# Designing a minibinder against a Bacteroidota phosphoribosyltransferase domain-containing protein

Target sequence: MNILSKFEYLLNLFYPKICMSCSQALNSQEETICIKCLLRLPKTGFHFHEDNPISRVFWGRIDIAAATSFLFFSKQGRVQSLMHNLKYRGQKEVGIYLGKLFGNDLKESPLFQNIDLIIPIPLHPKKLATRGFNQSMMIAKGLSESMELPINEYLQRSIHTSTQTKKSRYDRWKNVKDIFEISESDSLKNKNILLVDDVLTTGATLEAGAGKLLEVEGTKVYIATLAYANI

Starting binder, 76 residues: NIILIIKIKISMIFIKILIIIYKLLLKKYKKKKKDKGDDDDDIDDIIEMLAFNISYDKKQLKVLKKMEKEIEKMNQ

A model of the two together, with the target as the first chain:
């Protein structure tokens, strides 16, 4: 599967560049997304409001400082194409480009002014093997560039392989907060952390990651995702 | 211009072969999902990837067909 994807990627070097959203040919001044799609990005604007649909996902479950998502997600829409190109076509520049735009928006909000560092949610090892990279890391790179903040990789997946086959629903619930660990917790003390993921659906992964980071003394956790899937 | 047309035709052949392969794999994994039920996130992820790659490759064929037509017009 990786060989077919690499061969198809090499073939794309011989074609005109296309928009990662609408698939139309890009002109010489356009990169990644055409101007039409850029102007039509379905931005949520949630970063200006402390009480928003994203923050409500975590309300009563975990004490986060603020939460937002950059874009509304709809099936068969332009954002779905962007996310699929990032996930399945190795288009890392989609994540970095959108992350830069997202970070510029976050800089305009007083709710996100005091962030010290960016932590991407680590990708499950099985998906990392098939996709070849962490989508949240690409988004974090774009955010880091525009917000001028360092990226920290101290949030890592725990190794719970053979003993965590977890066919029991109770066993899975009991182990949810144990899917992550922190490699250098002392370096995170008193830090305001932007925790980043690609898509918000249920929030379970972000809740587990944020919960782990909040175990470190004095931390505040902010949540940012590239897309929000309203179910 | 003849060299460009040949490159386009070769690329179109490879992409058509990839679409056939992806469609066969898509059928296989859809049947596998039906047999195992709908609780396997890995199968769903593979199905979504295959469907997207088919759609992507079909769009690339359309772009290549347009390029071939434009080059053929220039040779008149």
């Amino acid at each position: 599967m990786n060989i077919l994807s690499k061969f198809e990627y090499l073939l794309n070097l011989f074609y005109p560049k296309i928009c990662m959203s609408c698939s139309q040919a890009l002109n010489s001044q356009e990169e990644t997304i055409c101007i039409k799609c850029l102007l039509r990005l379905p931005k949520t604007g949630f970063h200006f409001h402390e009480d928003n649909p994203i923050s409500r996902v975590f309300w009563g479950r975990i004490d986060i400082a603020a939460a937002t998502s950059f874009l509304f997600f709809s099936k068969q829409g332009r954002v779905q194409s962007l996310m699929h190109n990032l996930k399945y076509r190795g288009q890392k520049e989609v994540g970095i480009y959108l992350g830069k735009l997202f970070g510029n928006d976050l800089k305009e909000s007083p709710l996100f002014q005091n962030i010290d560092l960016i932590i991407p949610i680590p990708l499950h090892p099985k998906k990392l093997a098939t996709r070849g990279f962490n989508q949240s890391m690409m988004i974090a790179k774009g955010l880091s560039e525009s917000m001028e903040l360092p990226i920290n990789e101290y949030l890592q997946r725990s190794i719970h392989t053979s003993t965590q086959t977890k066919k029991s629903r109770y066993d899975r619930w009991k182990n949810v907060k144990d899917i992550f660990e922190i490699s250098e917790s002392d370096s995170l003390k008193n830090k305001n952390i932007l925790l980043v993921d690609d898509v918000l659906t249920t929030g379970a992964t972000l809740e587990a990651g944020a919960g782990k980071l909040l175990e470190v003394e004095g931390t505040k956790v902010y949540i940012a995702t590239l897309a929000y899937a309203n179910i | 211009n003849i060299i460009l047309i040949i490159k386009i035709k070769i690329s179109m052949i490879f992409i058509k072969i990839l679409i056939i392969i992806y469609k066969l794999l898509l059928k296989k994994y859809k049947k596998k999902k039906k047999d195992k039920g709908d609780d396997d996130d890995d199968i769903d992820d593979i199905i979504e990837m295959l469907a997207f790659n088919i759609s992507y490759d079909k769009k690339q064929l359309k772009v290549l067909k347009k390029m071939e037509k434009e080059i053929e017009k220039m040779n008149q």

The starting binder met the target mainly through its second helix. That helix ran from the target's basic Lys126 and Arg131, across His84, Asn85, Tyr88 and Arg89, to a loop carrying Tyr15, Pro16 and Ile18. The first helix also reached target Tyr15.

All structures here were computed, and every verdict on binding is a prediction from a modeled interface, not a measurement. Each step was compared with the working design, meaning the best one so far, and all swaps are in the binder.

## Step 1: I71L

Ile71, late in helix 2, had no consistent contact with the target. The swap was predicted to be tolerated, with no gain, and was not kept. Leucine made no lasting contact either, as might be expected of a conservative change outside the interface.

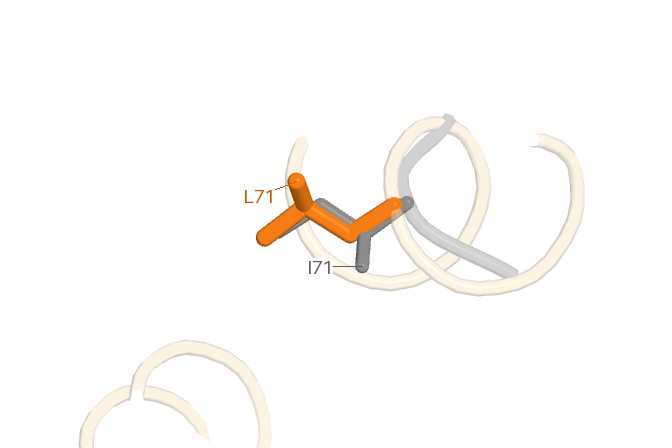
I71L with the old binder superposed on the new pose, old side chain gray and new orange; target residues, blue in the close-ups, are too distant to appear here. Each close-up shows one of several predicted models, with close polar atoms joined by dashes; the description keeps to bonds found in a majority of the models.

## Step 2: S11N and F52L

Ser11 in helix 1 only grazed target Tyr15, while Phe52 in helix 2 lay against target His84, Asn85, Tyr88 and Arg89. The variant scored below the working design and could not be placed reliably. Leucine may cover that patch less well than an aromatic ring, though S11N could share the blame.

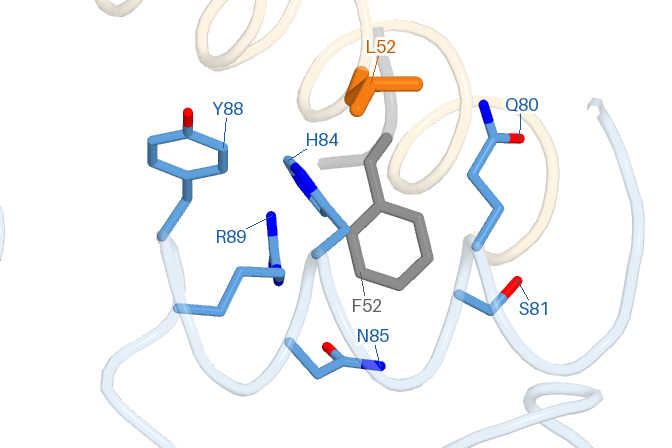
F52L beside target His84, Asn85, Tyr88 and Arg89.

## Step 3: M49F and Y56Q

In helix 2, Met49 rested on target Tyr88, and Tyr56 on target Ile18 and Arg89. Predicted binding was weaker, and the binding geometry became uncertain. Glutamine gives up a broad ring, and phenylalanine is stiffer than methionine, so either swap could have spoiled the fit.

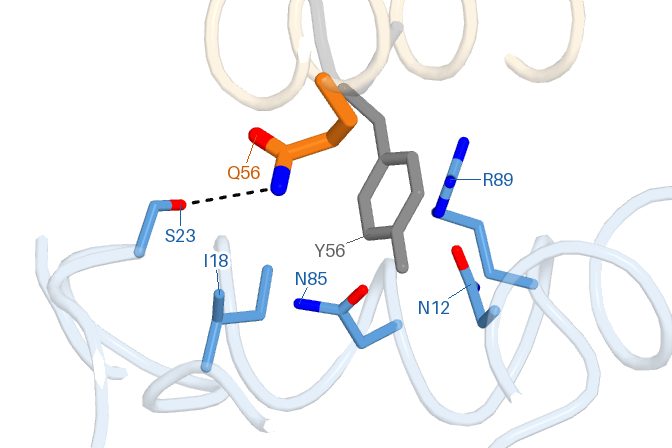
Y56Q near target Ile18, Asn85 and Arg89.

## Step 4: S11W and D45V

Ser11 sat at the edge of target Tyr15. Asp45 in helix 2 hydrogen-bonded to target Tyr88 and formed a salt bridge with target Arg131. The pair underperformed in silico, leaving no trustworthy pose. Valine can make neither polar interaction, which is a plausible cause, although the bulky tryptophan may also have interfered.

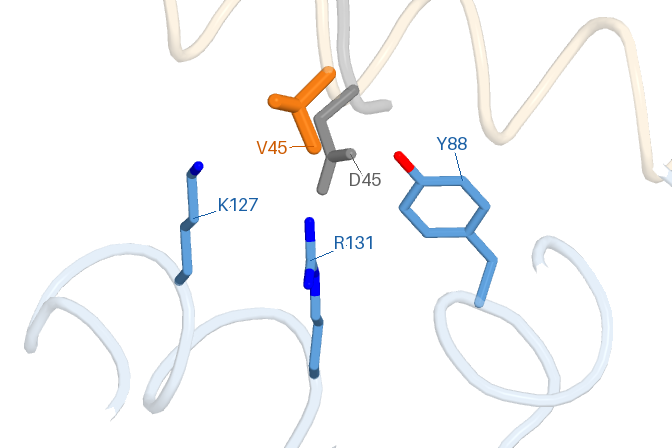
D45V with target Tyr88, Lys127 and Arg131.

## Step 5: L18E

Leu18 in helix 1 had no regular partner on the target. Making it glutamate was predicted to be damaging, and the model found no convincing placement. Lost contacts don't explain this. Perhaps the new charge was repelled by nearby target Glu8, or disturbed the binder's own hydrophobic packing.

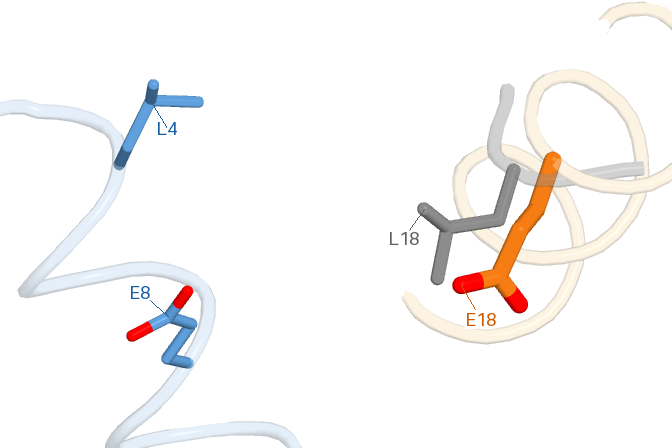
L18E near target Leu4 and Glu8.

## Step 6: D42G, M49N and Y56T

Binder Asp42 formed a salt bridge with target Lys126, Met49 touched target Tyr88, and Tyr56 touched target Ile18 and Arg89. By the model, this variant was less likely to bind, and its pose was unresolved. It gave up a charge pair and nonpolar surface while adding helix-weakening glycine, so no single cause can be picked out.

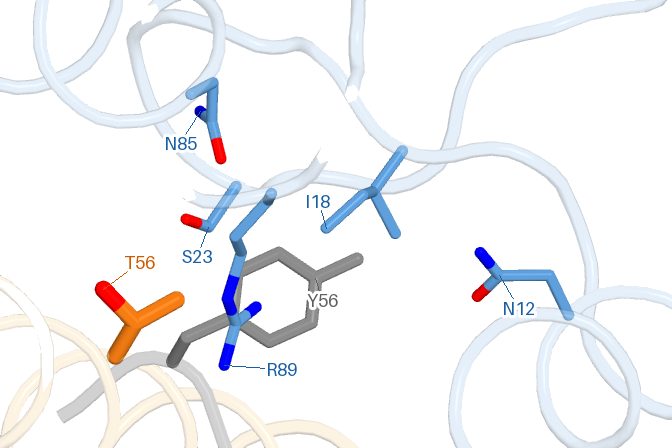
Y56T near target Ile18, Ser23 and Arg89.

## Step 7: E48Y

Glu48 in helix 2 lay against target His84 and Tyr88, hydrogen-bonding to the histidine. Tyrosine here scored below the working design, with no dependable pose. Since this swap came alone, the loss belongs to position 48, where a large ring probably fits poorly between the target's rings.

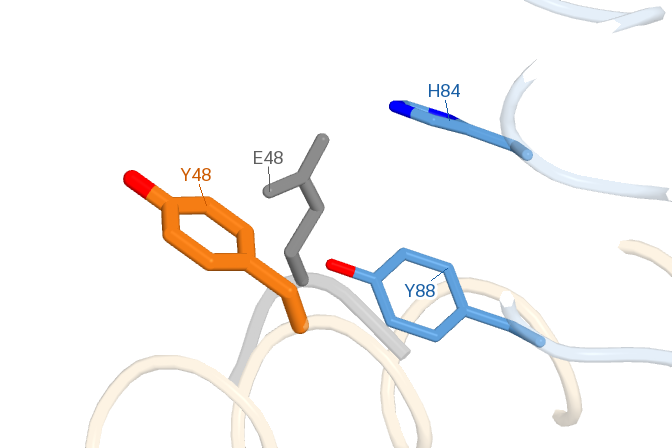
E48Y beside target His84 and Tyr88.

## Step 8: E48S and F52Y

Glu48 and Phe52 both contacted target His84 and Tyr88, with Phe52 also reaching target Asn85 and Arg89. Predicted binding was about unchanged, and the starting binder remained the working design.

Ser48 kept Tyr88 but lost His84. Tyr52 retained the ring's contacts and added a hydrogen bond to Asn85, while binder Ser11 gained one to the backbone of target Phe14. Gains and losses may have canceled.

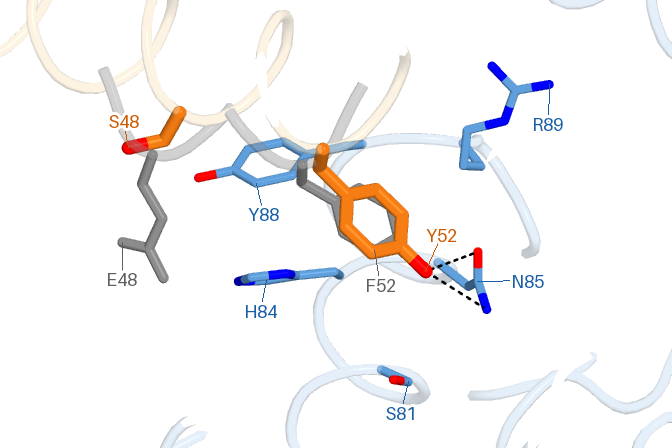
F52Y and E48S with target His84, Asn85, Tyr88 and Arg89.

## Step 9: D45E, Y56W and D57H

Asp45 engaged target Tyr88 and Arg131, Tyr56 rested on target Ile18 and Arg89, and neighboring Asp57 just brushed that arginine. The variant outperformed the working design in silico by a wide margin and replaced it.

The longer Glu45 lost the Tyr88 hydrogen bond but formed salt bridges with both Lys127 and Arg131 of the target. Trp56 extended the old ring's footprint to target Met20, Ser23 and Asn85, and His57 hydrogen-bonded to target Glu8 and Arg89. Helix 1 also gained contacts with target Leu10, Leu11 and Phe14. Broader burial and removing an acid near Glu8 could both have helped, but the swaps were not tested separately.

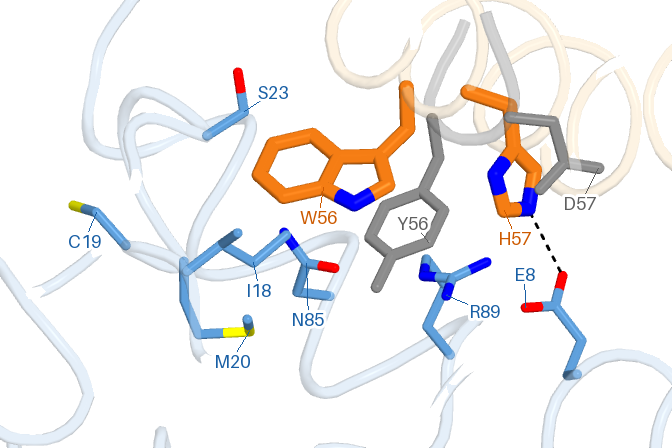
Y56W and D57H with target Glu8, Ile18, Met20, Ser23, Asn85 and Arg89.

## Step 10: L18M

Binder Leu18 now lay against target Phe7 and Glu8. Methionine was predicted to be tolerated, without improving on the working design, which stayed as it was. It kept those contacts and reached target Leu4. Together with step 5, this suggests that position 18 prefers a nonpolar side chain.

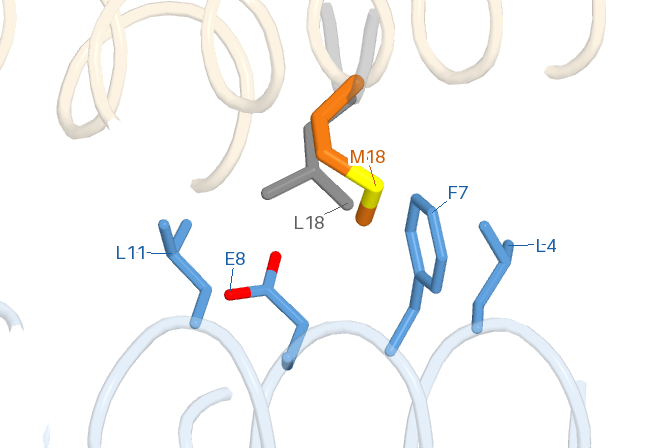
L18M with target Leu4, Phe7, Glu8 and Leu11.

## Step 11: D39Y, M49Y and L64W

Asp39, in the binder's loop, had no steady partner, whereas Met49 touched target Tyr88 and Leu64 in helix 2 touched target Tyr15. Predicted binding was far weaker, and no reliable complex emerged. The added rings may have crowded the interface. Every variant replacing Met49 had fared worse, but each carried other swaps too.

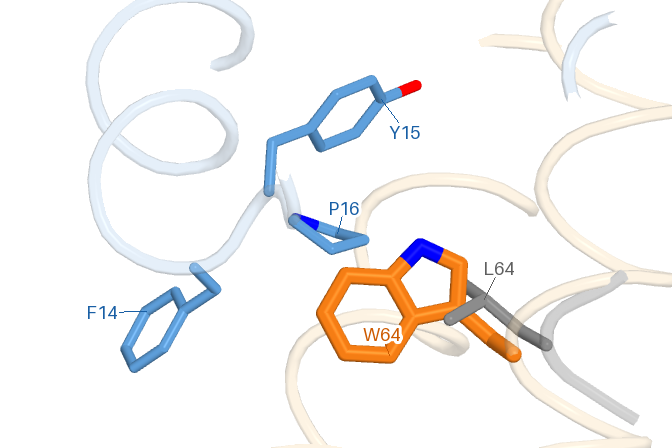
L64W beside target Phe14, Tyr15 and Pro16.

## Step 12: L18M and Q60L

Binder Leu18 contacted target Phe7 and Glu8. Gln60 in helix 2 contacted target Tyr15 and Ile18, with a backbone hydrogen bond to the former. The pair scored level with the working design and was not adopted.

Leu60 traded that bond for nonpolar contact that included target Pro16. Met18 only skimmed target Tyr15, and helix 1 lost contacts with target Phe7, Leu10 and Leu11 while gaining one at target Phe14. Better packing at the loop may have been offset by this rearrangement.

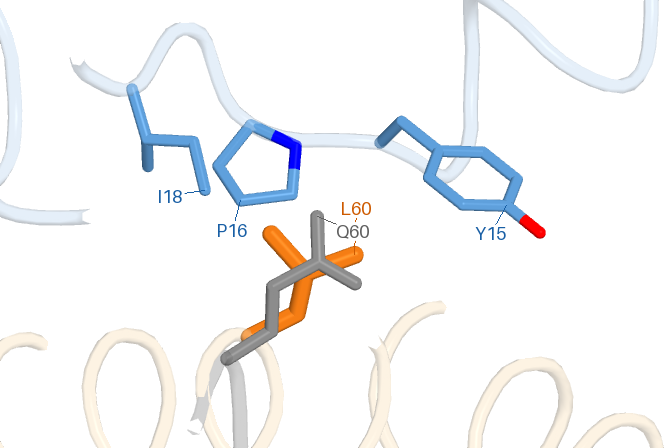
Q60L with target Tyr15, Pro16 and Ile18.

## Step 13: I15A and M67Q

Binder Ile15 in helix 1 touched target Leu11 and Tyr15, while Met67 in helix 2 no longer had a consistent contact. The pair was predicted to be advantageous and became the working design.

Ala15 kept only Tyr15, and Gln67 reached target Pro16. Binder Trp56 gained contact with target Tyr15 and a hydrogen bond to target Asn85, and binder Tyr22 met target Glu8, though helix 1 lost target Leu10 and Phe14. The smaller alanine may have let the helices settle differently, but either swap could be responsible.

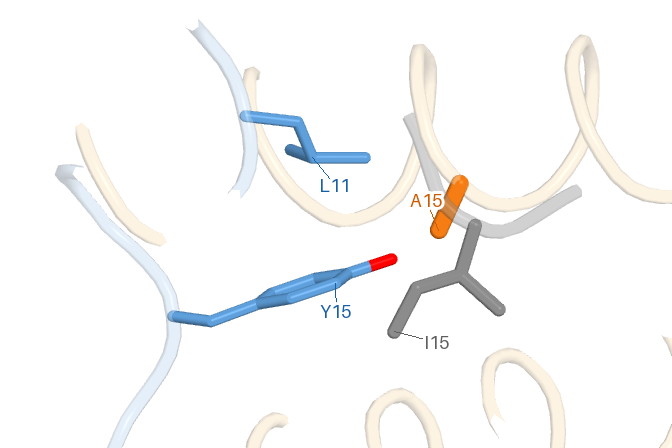
I15A beside target Leu11 and Tyr15.

## Step 14: I17L and E45D

Ile17 in helix 1 touched target Phe7, and Glu45 contacted target Tyr88 while bridging target Lys127 and Arg131. By the model, the variant was about as likely to bind, so nothing was carried forward.

Leu17 kept Phe7. Asp45 lost Lys127 but held Arg131 and regained the Tyr88 hydrogen bond. Either acid seems to serve, hinting that step 9 owed more to positions 56 and 57.

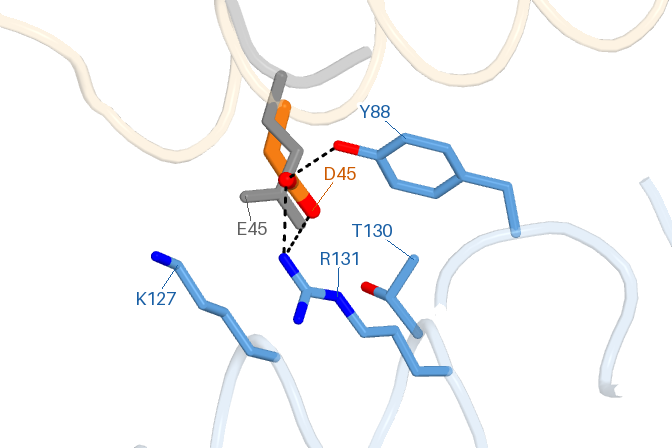
E45D with target Tyr88, Lys127 and Arg131.

## Step 15: E45W, W56E and K59D

Glu45 paired with target Lys127 and Arg131. Trp56 contacted target Tyr15, Ile18, Asn85 and Arg89, and Lys59, a turn further along, touched target Ser23. The variant scored far below the working design, and its placement was uncertain. Losing both the salt bridges and the large ring probably hurt, although the individual effects cannot be separated.

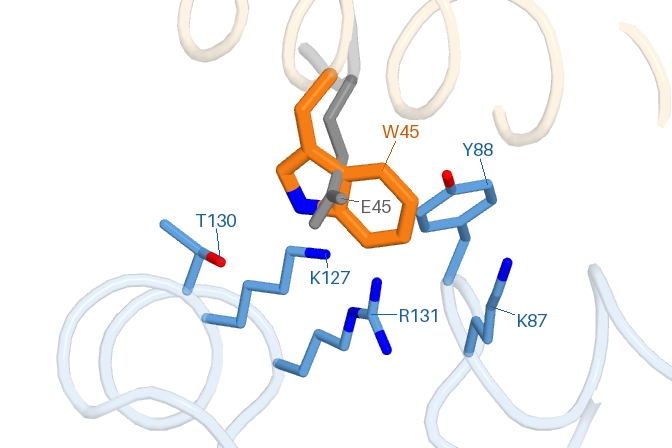
E45W near target Tyr88, Lys127 and Arg131, with the variant superposed on the earlier design's pose.

## Step 16: E45I and H57I

Glu45 held its salt bridges to target Lys127 and Arg131, and His57 hydrogen-bonded to target Glu8 and Tyr15. Installing isoleucine at both was predicted to be severely damaging.

Ile45 merely touched Lys127, and Ile57 lay against target Leu11 and Arg89. Binder Glu48 also lost its packing against target His84. New nonpolar contacts from helix 1 apparently could not make up for the missing polar interactions.

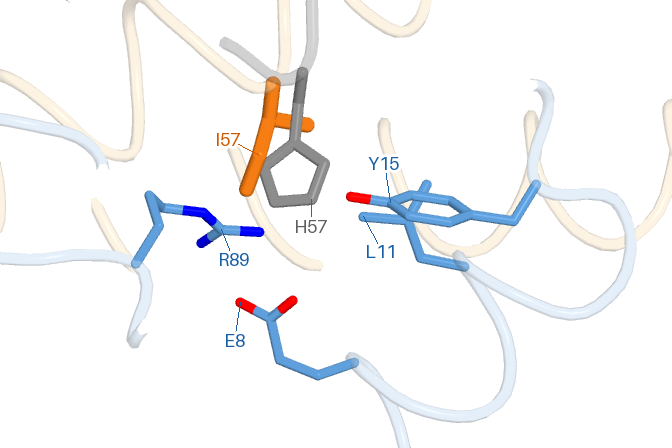
H57I with target Glu8, Leu11, Tyr15 and Arg89.

## Step 17: I21F and E48L

Ile21 in helix 1 made only marginal contact with target Leu4, while Glu48 hydrogen-bonded to target His84 and Tyr88. This variant underperformed in silico.

Phe21 settled against Leu4, but Leu48 retained only nonpolar contact with Tyr88, and binder Glu45 lost target Lys127. Position 48 is the likelier culprit: tyrosine had also hurt there, whereas small, polar serine had been tolerated alongside F52Y.

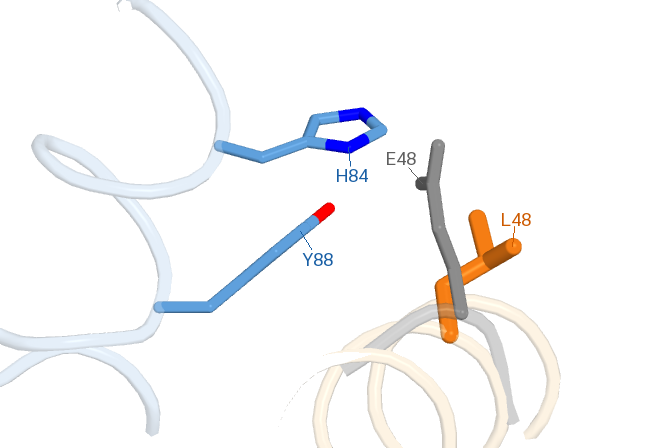
E48L beside target His84 and Tyr88.

## Step 18: Q60L

Gln60 lay along target Tyr15, Pro16 and Ile18, now hydrogen-bonding to the Pro16 backbone. With leucine, predicted binding was stronger, and the swap was kept.

Leu60 contacted Tyr15 and Pro16, whose rings plausibly suit a nonpolar neighbor. Binder Ser11 gained contact with target Tyr15, while Ala15 lost its contact and His57 its hydrogen bond there. The same swap had brought no gain in step 12, so its benefit may depend on keeping binder Leu18 or on the step 13 swaps.

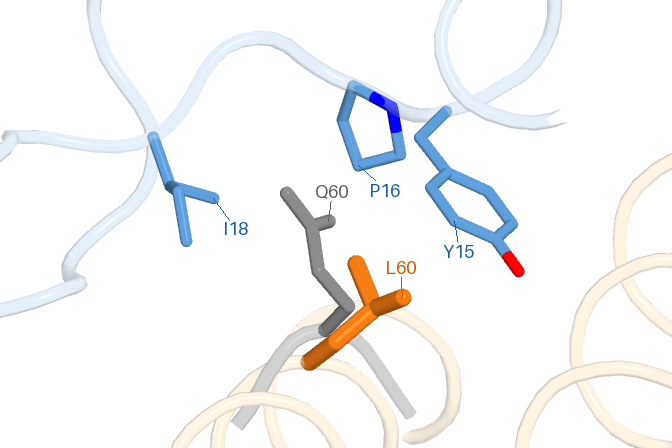
Q60L beside target Tyr15, Pro16 and Ile18.

## What this target wants from a binder

The best design overall carried I15A, D45E, Y56W, D57H, Q60L and M67Q. It scored far above the starting binder, with a confidently predicted interface.

Final sequence: NIILIIKIKISMIFAKILIIIYKLLLKKYKKKKKDKGDDDDDIDEIIEMLAFNISWHKKLLKVLKKQEKEIEKMNQ

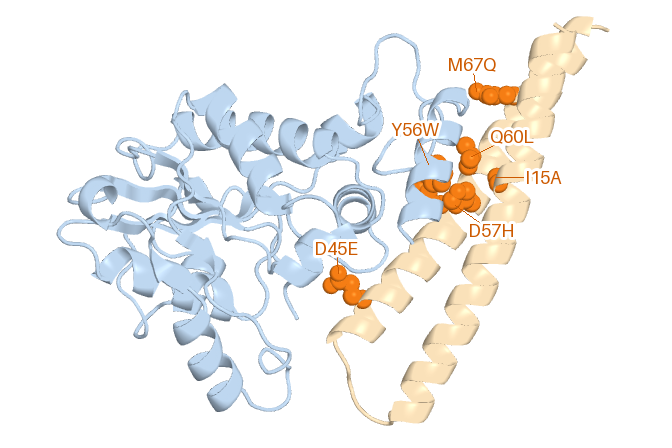
The final complex, with the target pale blue, the binder pale orange and side chains that differ from the start as orange spheres.

The predictions favor an interface carried by helix 2. At one end, they favor acids: binder Asp42 for target Lys126, and glutamate or aspartate at 45 for target Arg131. In the middle, they favor Glu48 hydrogen-bonding to target His84 and Tyr88, flexible Met49, and an aromatic ring at 52. Further along, they favor a large ring at 56 over target Ile18 and Arg89, a hydrogen-bonding His57 toward target Glu8, and Leu60 against target Tyr15 and Pro16. In helix 1, they favor a nonpolar residue at 18, and alanine at 15 when paired with Gln67.

The model argues against glutamate at 18 and tyrosine at 48, each tested alone. On the less direct evidence of combined swaps, it also disfavors hydrophobic residues at 45, 48 or 57, replacing Met49, and giving up the rings at 52 and 56.